Lecture notes: substitutions in a minibinder against an arginine-rich face of UreD

The target is the urease accessory protein UreD from Actinomycetes, whose family helps load nickel into urease. The chosen site poses a mixed chemical problem. One part is a greasy helical patch with two neighbouring tryptophans, and beside it lies a field crowded with arginines. A binder must bury the first and answer the positive charge of the second. Structures and outcomes alike were predicted in silico; nothing here was measured.

Target sequence: MYAQIDLDGRAGTLRVSGHGMPTVELVREPGTGPDRHTPIGTRRPDLLTLTVDGAGARIRPARGRLSRRSYRVDATVDGVAYRLVPCSHRESRLLRDGSRVGVLESAGDGRADADWAEGARVEPRDVAVGTALAAAFGTGAAPWWETAADVIGELIP

Starting binder, a 73-residue minibinder: DLFFIIFLIFLILFFEDVKDDLEDGEEMLSKLYGPEEAEEKIKVYYKEVLSDSKEELEEMIEAFFRAYERSLQ

Structure prediction before any mutation:
């Protein structure tokens, strides 16, 4: 099952589509410039519109703070709760209704790779939504505590 | 000791992040499902968040101990 990713970071638009899966679109409010380095340009939910096959869906990126988990992105699609949450520097875990369904990697370059969990019943919507979140926000995180530990270890005698 | 004060501050902020995560997930699931189904999904969610948070906490603790050891050289 292959997903096509069309990302335009300047316009703040993302479309994920493919055979046998719903089309997912994420748009940053027209007339706004990027306020973050994420591929879609923002983590503010009030500036983002998520649709799946044209139907409105909810998206709630966290603000990105101290912990890796603060870089999570939550989305609600057709009554299903999705979460993309960093689990390393490069990868993020996709959850569906709290259960792990796969691990995704995207550098924000319009590509995304996925490794689906054995025994997960992965559906086309899971692939489309997970790919969209990974492409729009990138995967992985370098949390503030890691930077702080590195600096302390090199500068404090 | 300044190092340990900084570490304690990061622990407090880390657990505030965990608390925020748990609250966000509970709110999200409670809006999507009826009371019995929401309760079960929230339990699964809490278990996942706490397991993941434990893993990250262990990484953070190790990183700070390594930094402390380097500062003693």
């Amino acid at each position: 099952m292959y997903a096509q990713i069309d990302l335009d970071g300047r316009a703040g638009t993302l479309r994920v589509s493919g055979h046998g899966m719903p089309t997912v679109e994420l748009v940053r409010e027209p007339g706004t410039g990027p306020d973050r380095h994420t591929p879609i340009g923002t983590r503010r939910p009030d500036l983002l519109t998520l649709t799946v096959d044209g139907a409105g869906a909810r998206i709630r990126p966290a603000r990105g703070r101290l912990s890796r988990r603060s870089y999570r992105v939550d989305a609600t699609v057709d009554g299903v709760a999705y979460r993309l949450v960093p689990c390393s520097h490069r990868e993020s875990r996709l959850l569906r209704d709290g259960s792990r369904v796969g691990v995704l990697e995207s550098a924000g370059d319009g590509r995304a790779d996925a490794d689906w969990a054995e025994g997960a019943r992965v559906e086309p919507r899971d692939v489309a939504v997970g790919t969209a979140l990974a492409a729009a926000f990138g995967t992985g995180a370098a949390p503030w505590w890691e930077t702080a530990a590195d600096v302390i270890g090199e500068l404090i005698p | 000791d300044l190092f340990f004060i900084i570490f304690l501050i990061f622990l407090i902020l880390f657990f505030e992040d965990v608390k925020d995560d748990l609250e966000d997930g509970e709110e999200m699931l409670s809006k999507l499902y009826g009371p019995e189904e929401a309760e079960e999904k929230i339990k699964v969610y809490y278990k996942e968040v706490l397991s993941d948070s434990k893993e990250e906490l262990e990484e953070m603790i190790e990183a700070f101990f390594r930094a402390y050891e380097r500062s003693l050289q």

In the starting model, two long binder helices shared the work. Helix 1 laid Phe3, Ile6 and Phe10 on the greasy patch, around target Trp144 and Ile152, and then ran a series of aspartates past the arginines. Helix 2 placed acids among the same arginines, while its far end covered target Trp145. Each round below changed one or two binder residues in the parent sequence, meaning the best design so far.

Round 1. The substitutions were D21Y + Y33H, in helix 1 and the loop between the helices. A large predicted loss followed, and the parent sequence stayed. Asp21 had formed salt bridges with target Arg69, Arg72 and Arg83; Tyr21 still lay against all three but had no charge to offer them. Tyr33 had hydrogen-bonded to target Asp97, and His33 kept only the packing. The lost charge pairing probably hurt, though the two changes cannot be separated.

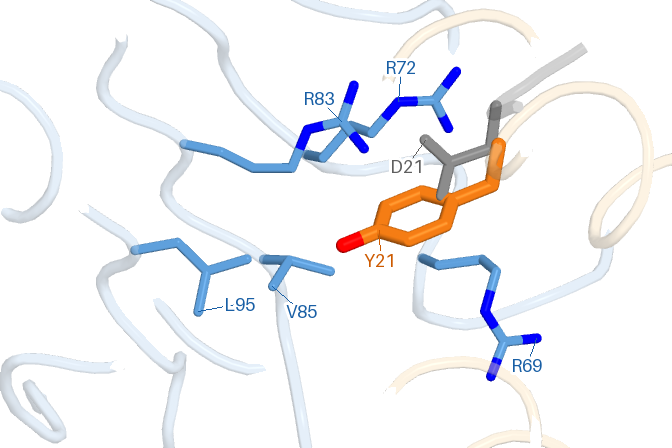
Close-up of D21Y, old side chain gray and new one orange, with target Arg69, Arg72, Arg83, Val85 and Leu95 in blue. Only one of the repeated predictions is pictured each time, with dashes for its possible hydrogen bonds; the text goes by what most predictions agree on, which may be fewer bonds.

Round 2. Next came E27D + E48R, one in each helix. The pair scored far below the parent sequence, which was kept. Glu48 had paired with target Arg93 and rested on Leu95 and Arg100. Arg48 instead put a positive charge close to Arg93, and this repulsion is a likely reason for the loss. Glu27 had only grazed target Arg60, and Asp27 held no steady contact.

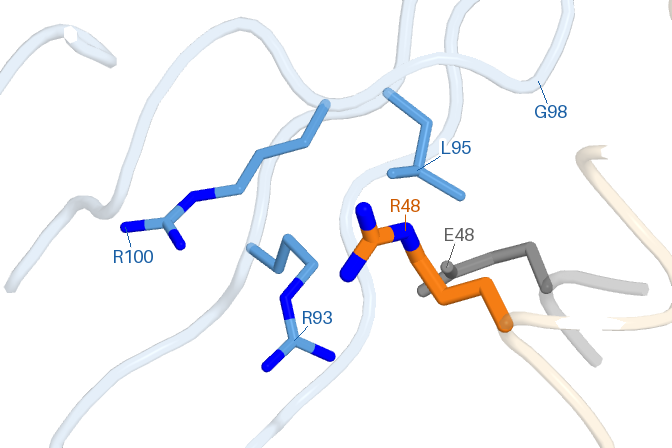
Close-up of E48R, with target Arg93, Leu95, Gly98 and Arg100.

Round 3. D24W + A63Y put a large aromatic residue into each helix. The pair was computed to be unfavorable, so the parent sequence stood. Asp24 had a salt bridge with target Arg72. Trp24 gave that up and lay against Pro45, Pro61, Ala62 and Arg63, in a pose that had shifted. Tyr63 kept the contact with target Trp145 and added a hydrogen bond to Asp150. That gain did not rescue the pair; the bulk of Trp24 may have helped to displace the binder.

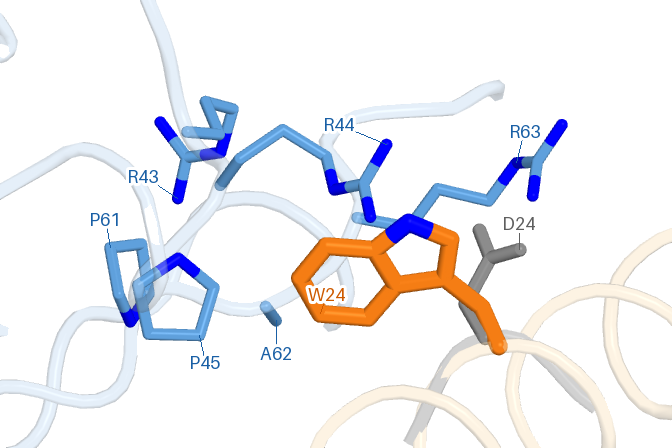
Close-up of D24W, the old binder laid onto the new pose, with target Arg43, Arg44, Pro45, Pro61, Ala62 and Arg63.

Round 4. F10V + D21Q trimmed an aromatic side chain and neutralized an acid, both in helix 1. The result was inferior by the score, and the parent sequence was retained. Phe10 had touched target Leu66, Trp144, Trp145 and Ala148, whereas Val10 reached only Leu66. Gln21 hydrogen-bonded to Arg83 but could form none of the salt bridges of Asp21. Smaller size at one position and missing charge at the other are both plausible causes.

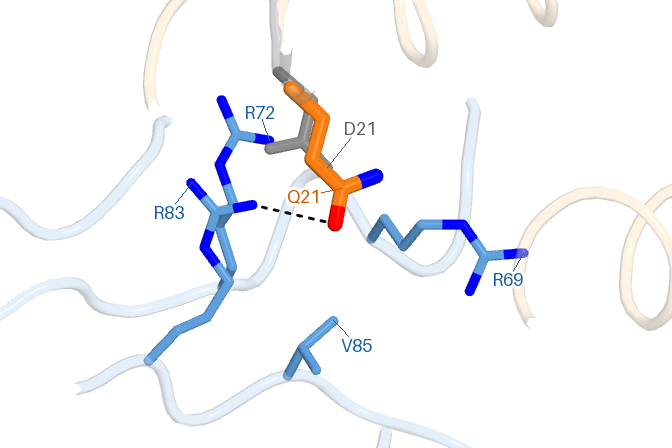
Close-up of D21Q, with target Arg69, Arg72, Arg83 and Val85.

Round 5. E16Y + E27Y replaced two helix 1 glutamates at the fringe of the interface. This was a predicted loss, and the parent sequence carried on. Glu16 had been just within reach of target Arg65 and Glu27 of Arg60; neither tyrosine settled into a steady contact. Removing two negative charges near arginines may have cost something, but such slight contacts explain little with certainty.

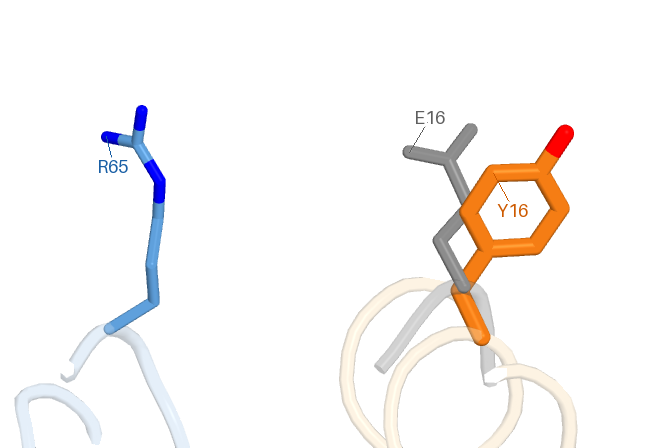
Close-up of E16Y, with target Arg65.

Round 6. L32K stood alone, near the end of helix 1. It is predicted to be deleterious, and the parent sequence was unchanged. Leu32 had nestled against target Thr76, Gly79 and Ala81. Lys32 gained a salt bridge with Asp97 and a hydrogen bond to the backbone of Gly79, yet lost its contact with Thr76 and Ala81. Here the new polar contacts apparently did not repay the lost greasy packing.

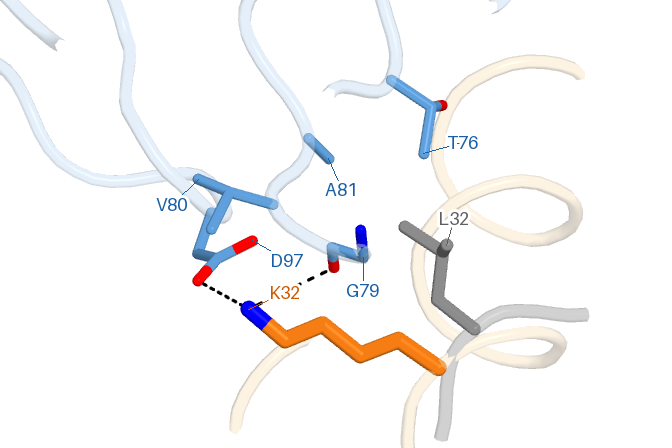
Close-up of L32K, with target Thr76, Gly79, Val80, Ala81 and Asp97.

Round 7. E59Y, also alone, changed a helix 2 residue beside the tryptophan patch. It scored below the parent sequence, which stayed in place. Glu59 had done two jobs, a salt bridge with target Arg68 and packing on Trp145. Tyr59 kept the second and lost the first, so the missing charge is the simplest explanation.

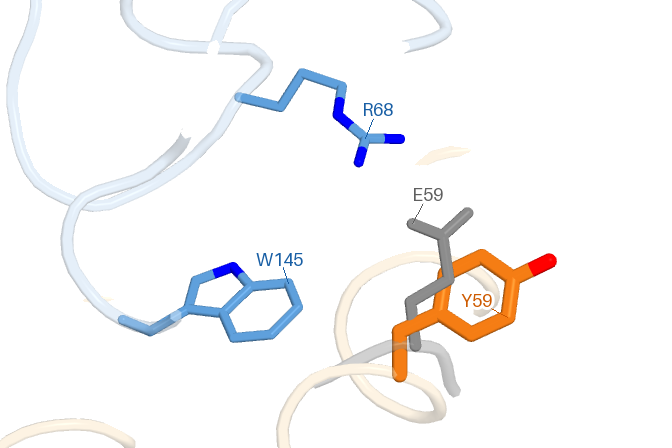
Close-up of E59Y, with target Arg68 and Trp145.

Round 8. K41Y fell at the start of helix 2. It is predicted to be neutral, and the parent sequence was kept. Both Lys41 and Tyr41 rested against target Asp97 and made no other listed contact, which fits a position that tolerates different side chains.

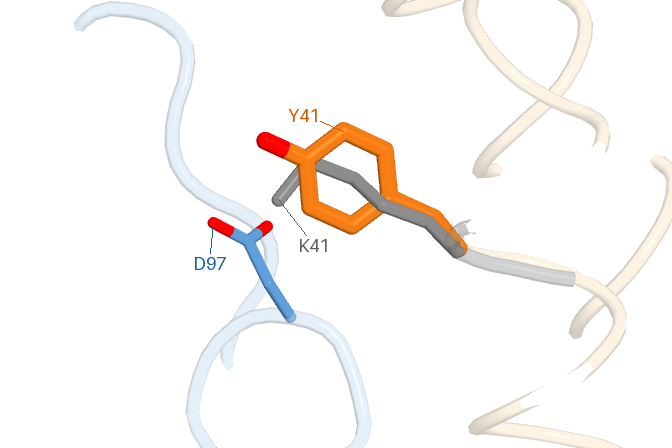
Close-up of K41Y, with target Asp97.

Round 9. L32Q + D52F returned to position 32 and added a helix 2 change. The pair is computed to be unfavorable, leaving the parent sequence as it was. Gln32 hydrogen-bonded to the backbone of target Gly79 but lost the packing on Gly79 and Ala81. Asp52 had bridged Arg69 and Arg93; Phe52 only lay against Arg69. Lost greasy contact and lost charge both offer reasons, and the round does not weigh them.

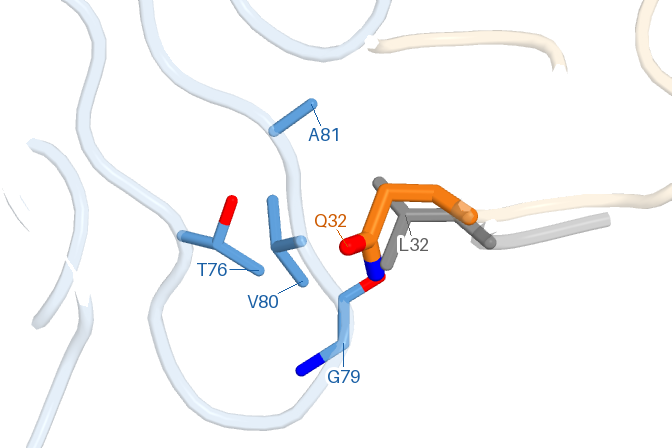
Close-up of L32Q, with target Thr76, Gly79, Val80 and Ala81.

Round 10. L29M swapped one greasy helix 1 side chain for a more flexible one. This was a predicted gain, and L29M entered the parent sequence. Leu29 and Met29 alike made only marginal contact with target Ala81 and Asp97. Elsewhere, Asp17 gained a hydrogen bond to the backbone of Leu66, while Val49 lost its packing on Arg69. These contacts do not explain the improvement.

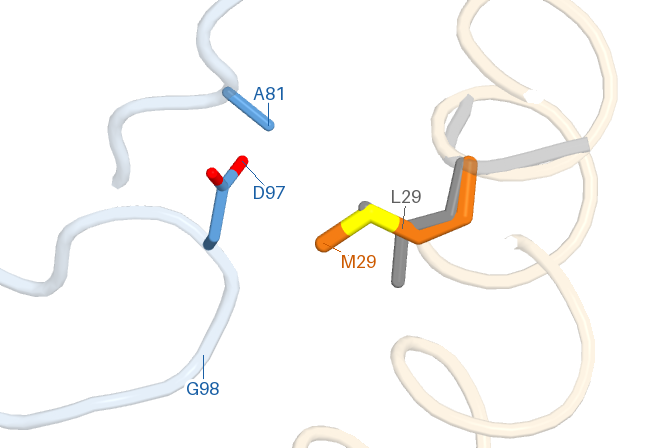
Close-up of L29M, with target Ala81, Asp97 and Gly98.

Round 11. D17L + Y33I removed polar groups from helix 1 and the loop. The outcome was a large predicted loss, and the parent sequence with Met29 remained. Asp17 had bridged target Arg65 and hydrogen-bonded to Ser67 and to the backbone of Leu66 and Ser67. Leu17 touched the same three residues without any of those polar links. Ile33 lost the hydrogen bond to Asp97 and held no steady contact. Unmet polar groups probably account for much of the loss, with the shares unknown.

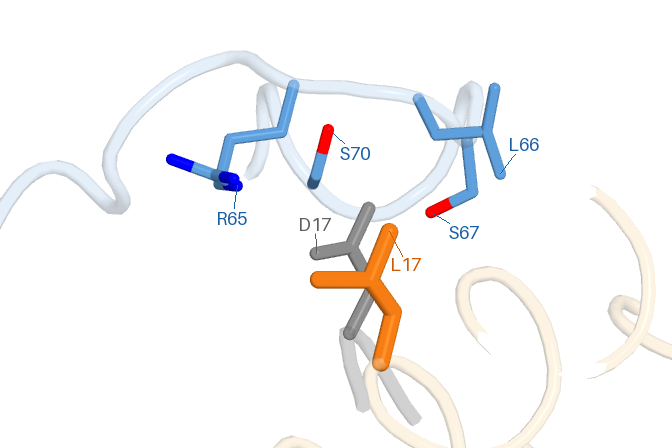
Close-up of D17L, with target Arg65, Leu66, Ser67 and Ser70.

Round 12. M28Q + M29L made one helix 1 residue polar and returned its neighbour to the starting leucine. The pair was inferior by the score, so Met28 and Met29 stayed in the parent sequence. Gln28 kept its place against target Asp74 and Ala81 and added a hydrogen bond to Thr76; Leu29 packed on Asp97. The local contacts looked no poorer, so they do not explain the drop, although it agrees with the gain seen for L29M.

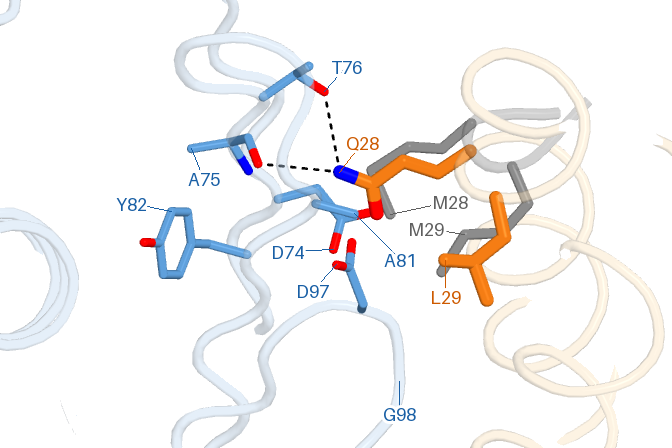
Close-up of M28Q and M29L, with target Asp74, Ala75, Thr76, Ala81, Tyr82, Asp97 and Gly98.

Round 13. D24W + E48D tried tryptophan at position 24 again, now with a shortened acid in helix 2. It scored far below the parent sequence, which was retained. Asp24 had paired with target Arg60 and Arg72, despite sitting near the like charge of Asp74. Trp24 instead lay against Arg83 and Gly98, and the pose shifted once more. Asp48 kept the salt bridge with Arg100 but lost contact with Leu95. Losing the acid at position 24 is a likely contributor.

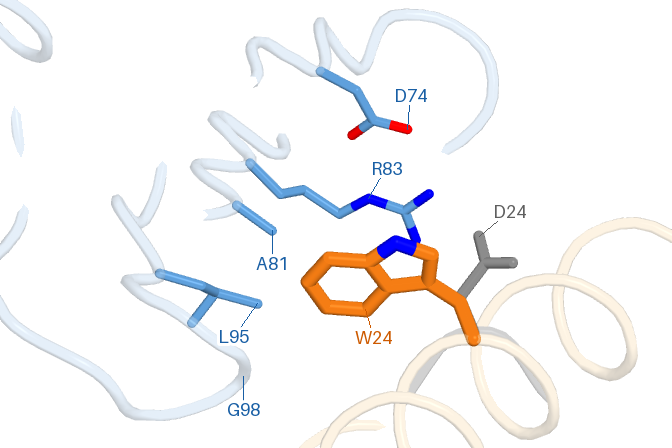
Close-up of D24W, the old binder laid onto the new pose, with target Asp74, Ala81, Arg83, Leu95 and Gly98.

Round 14. D20E + V44D lengthened one acid in helix 1 and added another in helix 2. The pair is predicted to be beneficial, and both substitutions joined the parent sequence. Glu20 kept the salt bridge with target Arg65 that Asp20 had made. Val44 had packed on Gly98, while Asp44 had no steady contact. Added negative charge facing an arginine-rich target may help in general, but no direct contact shows it.

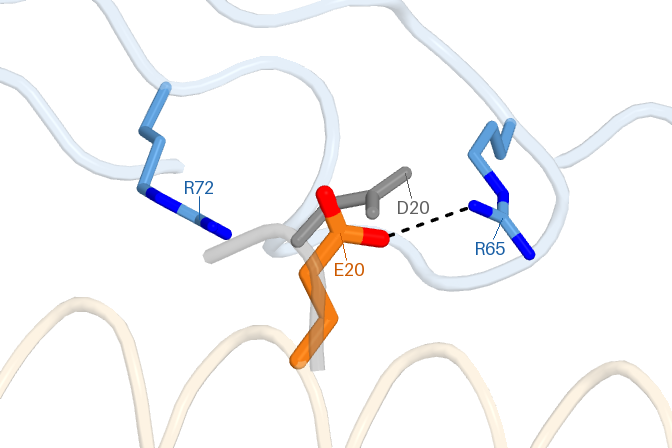
Close-up of D20E, with target Arg65 and Arg72.

Round 15. D52Y + S71F put aromatic rings at two helix 2 positions. A large predicted loss resulted, and the parent sequence held. Asp52 had bridged target Arg69 and Arg93, and Ser71 had packed on Gly153. The model of the new complex was too uncertain to say where either ring went. Loss of the acid at position 52 is a reasonable suspicion, no more.

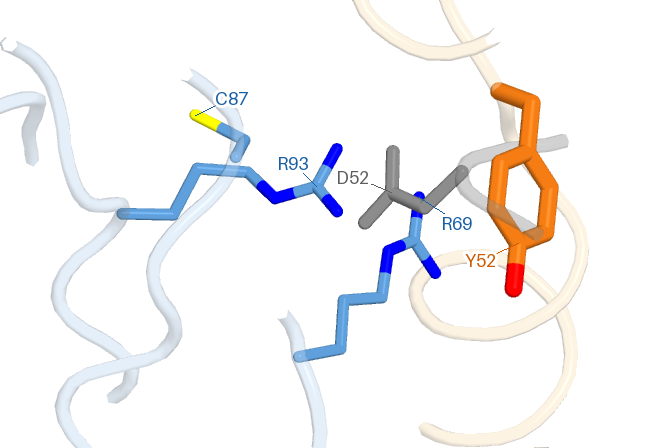
Close-up of D52Y, with target Arg69, Cys87 and Arg93.

Round 16. E20D reversed half of round 14. It is predicted to be neutral, and the parent sequence kept Glu20. Asp20 and Glu20 both bridged target Arg65, so the charge seems to matter more than the length. By inference, V44D carried most of the round 14 gain.

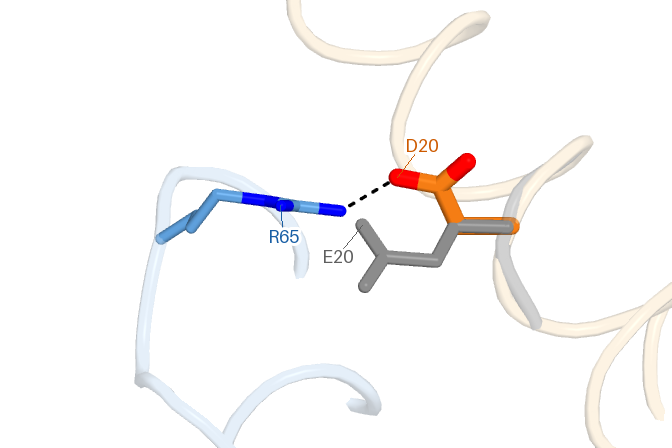
Close-up of E20D, with target Arg65.

The overall best was therefore the starting binder with L29M, D20E and V44D, predicted to be far better than the start.

Final binder: DLFFIIFLIFLILFFEDVKEDLEDGEEMMSKLYGPEEAEEKIKDYYKEVLSDSKEELEEMIEAFFRAYERSLQ

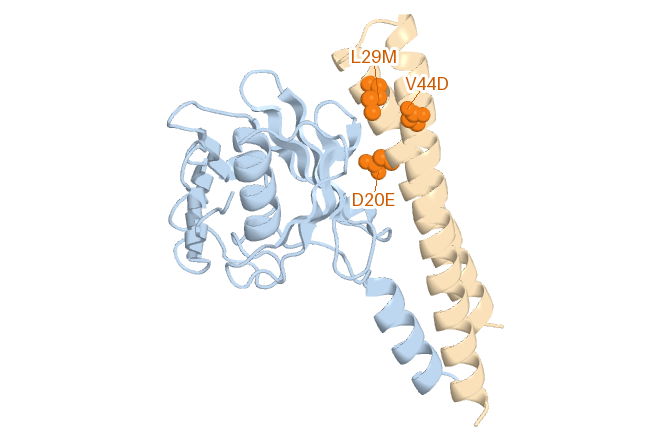
The whole final complex, target pale blue and binder pale orange, with the side chains that differ from the start as orange spheres.

What does this target want from a binder? Above all, the predictions favor acids facing its arginines. Asp21 answers Arg69 and Arg72, Asp24 answers Arg72 and Arg83, and Glu59 answers Arg68. Every uncharged replacement at these positions scored lower, although only E59Y was tested alone. Asp17, Glu48 and Asp52 follow the same pattern, always with a second change present. At position 20 either acid serves. An arginine at position 48 is best avoided, since it meets like charge.

The greasy patch favors large nonpolar side chains. Phe10 covers Trp144, Ala148 and Ile152, and shrinking it coincided with a loss. Phe3, Ile6, Met60 and Phe64 also line this patch but were never varied. Leu32 should stay greasy: lysine alone lost, and glutamine lost in company. Methionine is favored at position 29, for reasons the contacts do not show.

Tyr33 appears worth keeping for its hydrogen bond at Asp97, though both of its replacements came with the loss of an important acid. Position 41 is permissive, at least between lysine and tyrosine. Finally, the predictions advise against trading a paired acid for an aromatic ring: packing on an arginine did not make up for the lost charge in any round that tried it.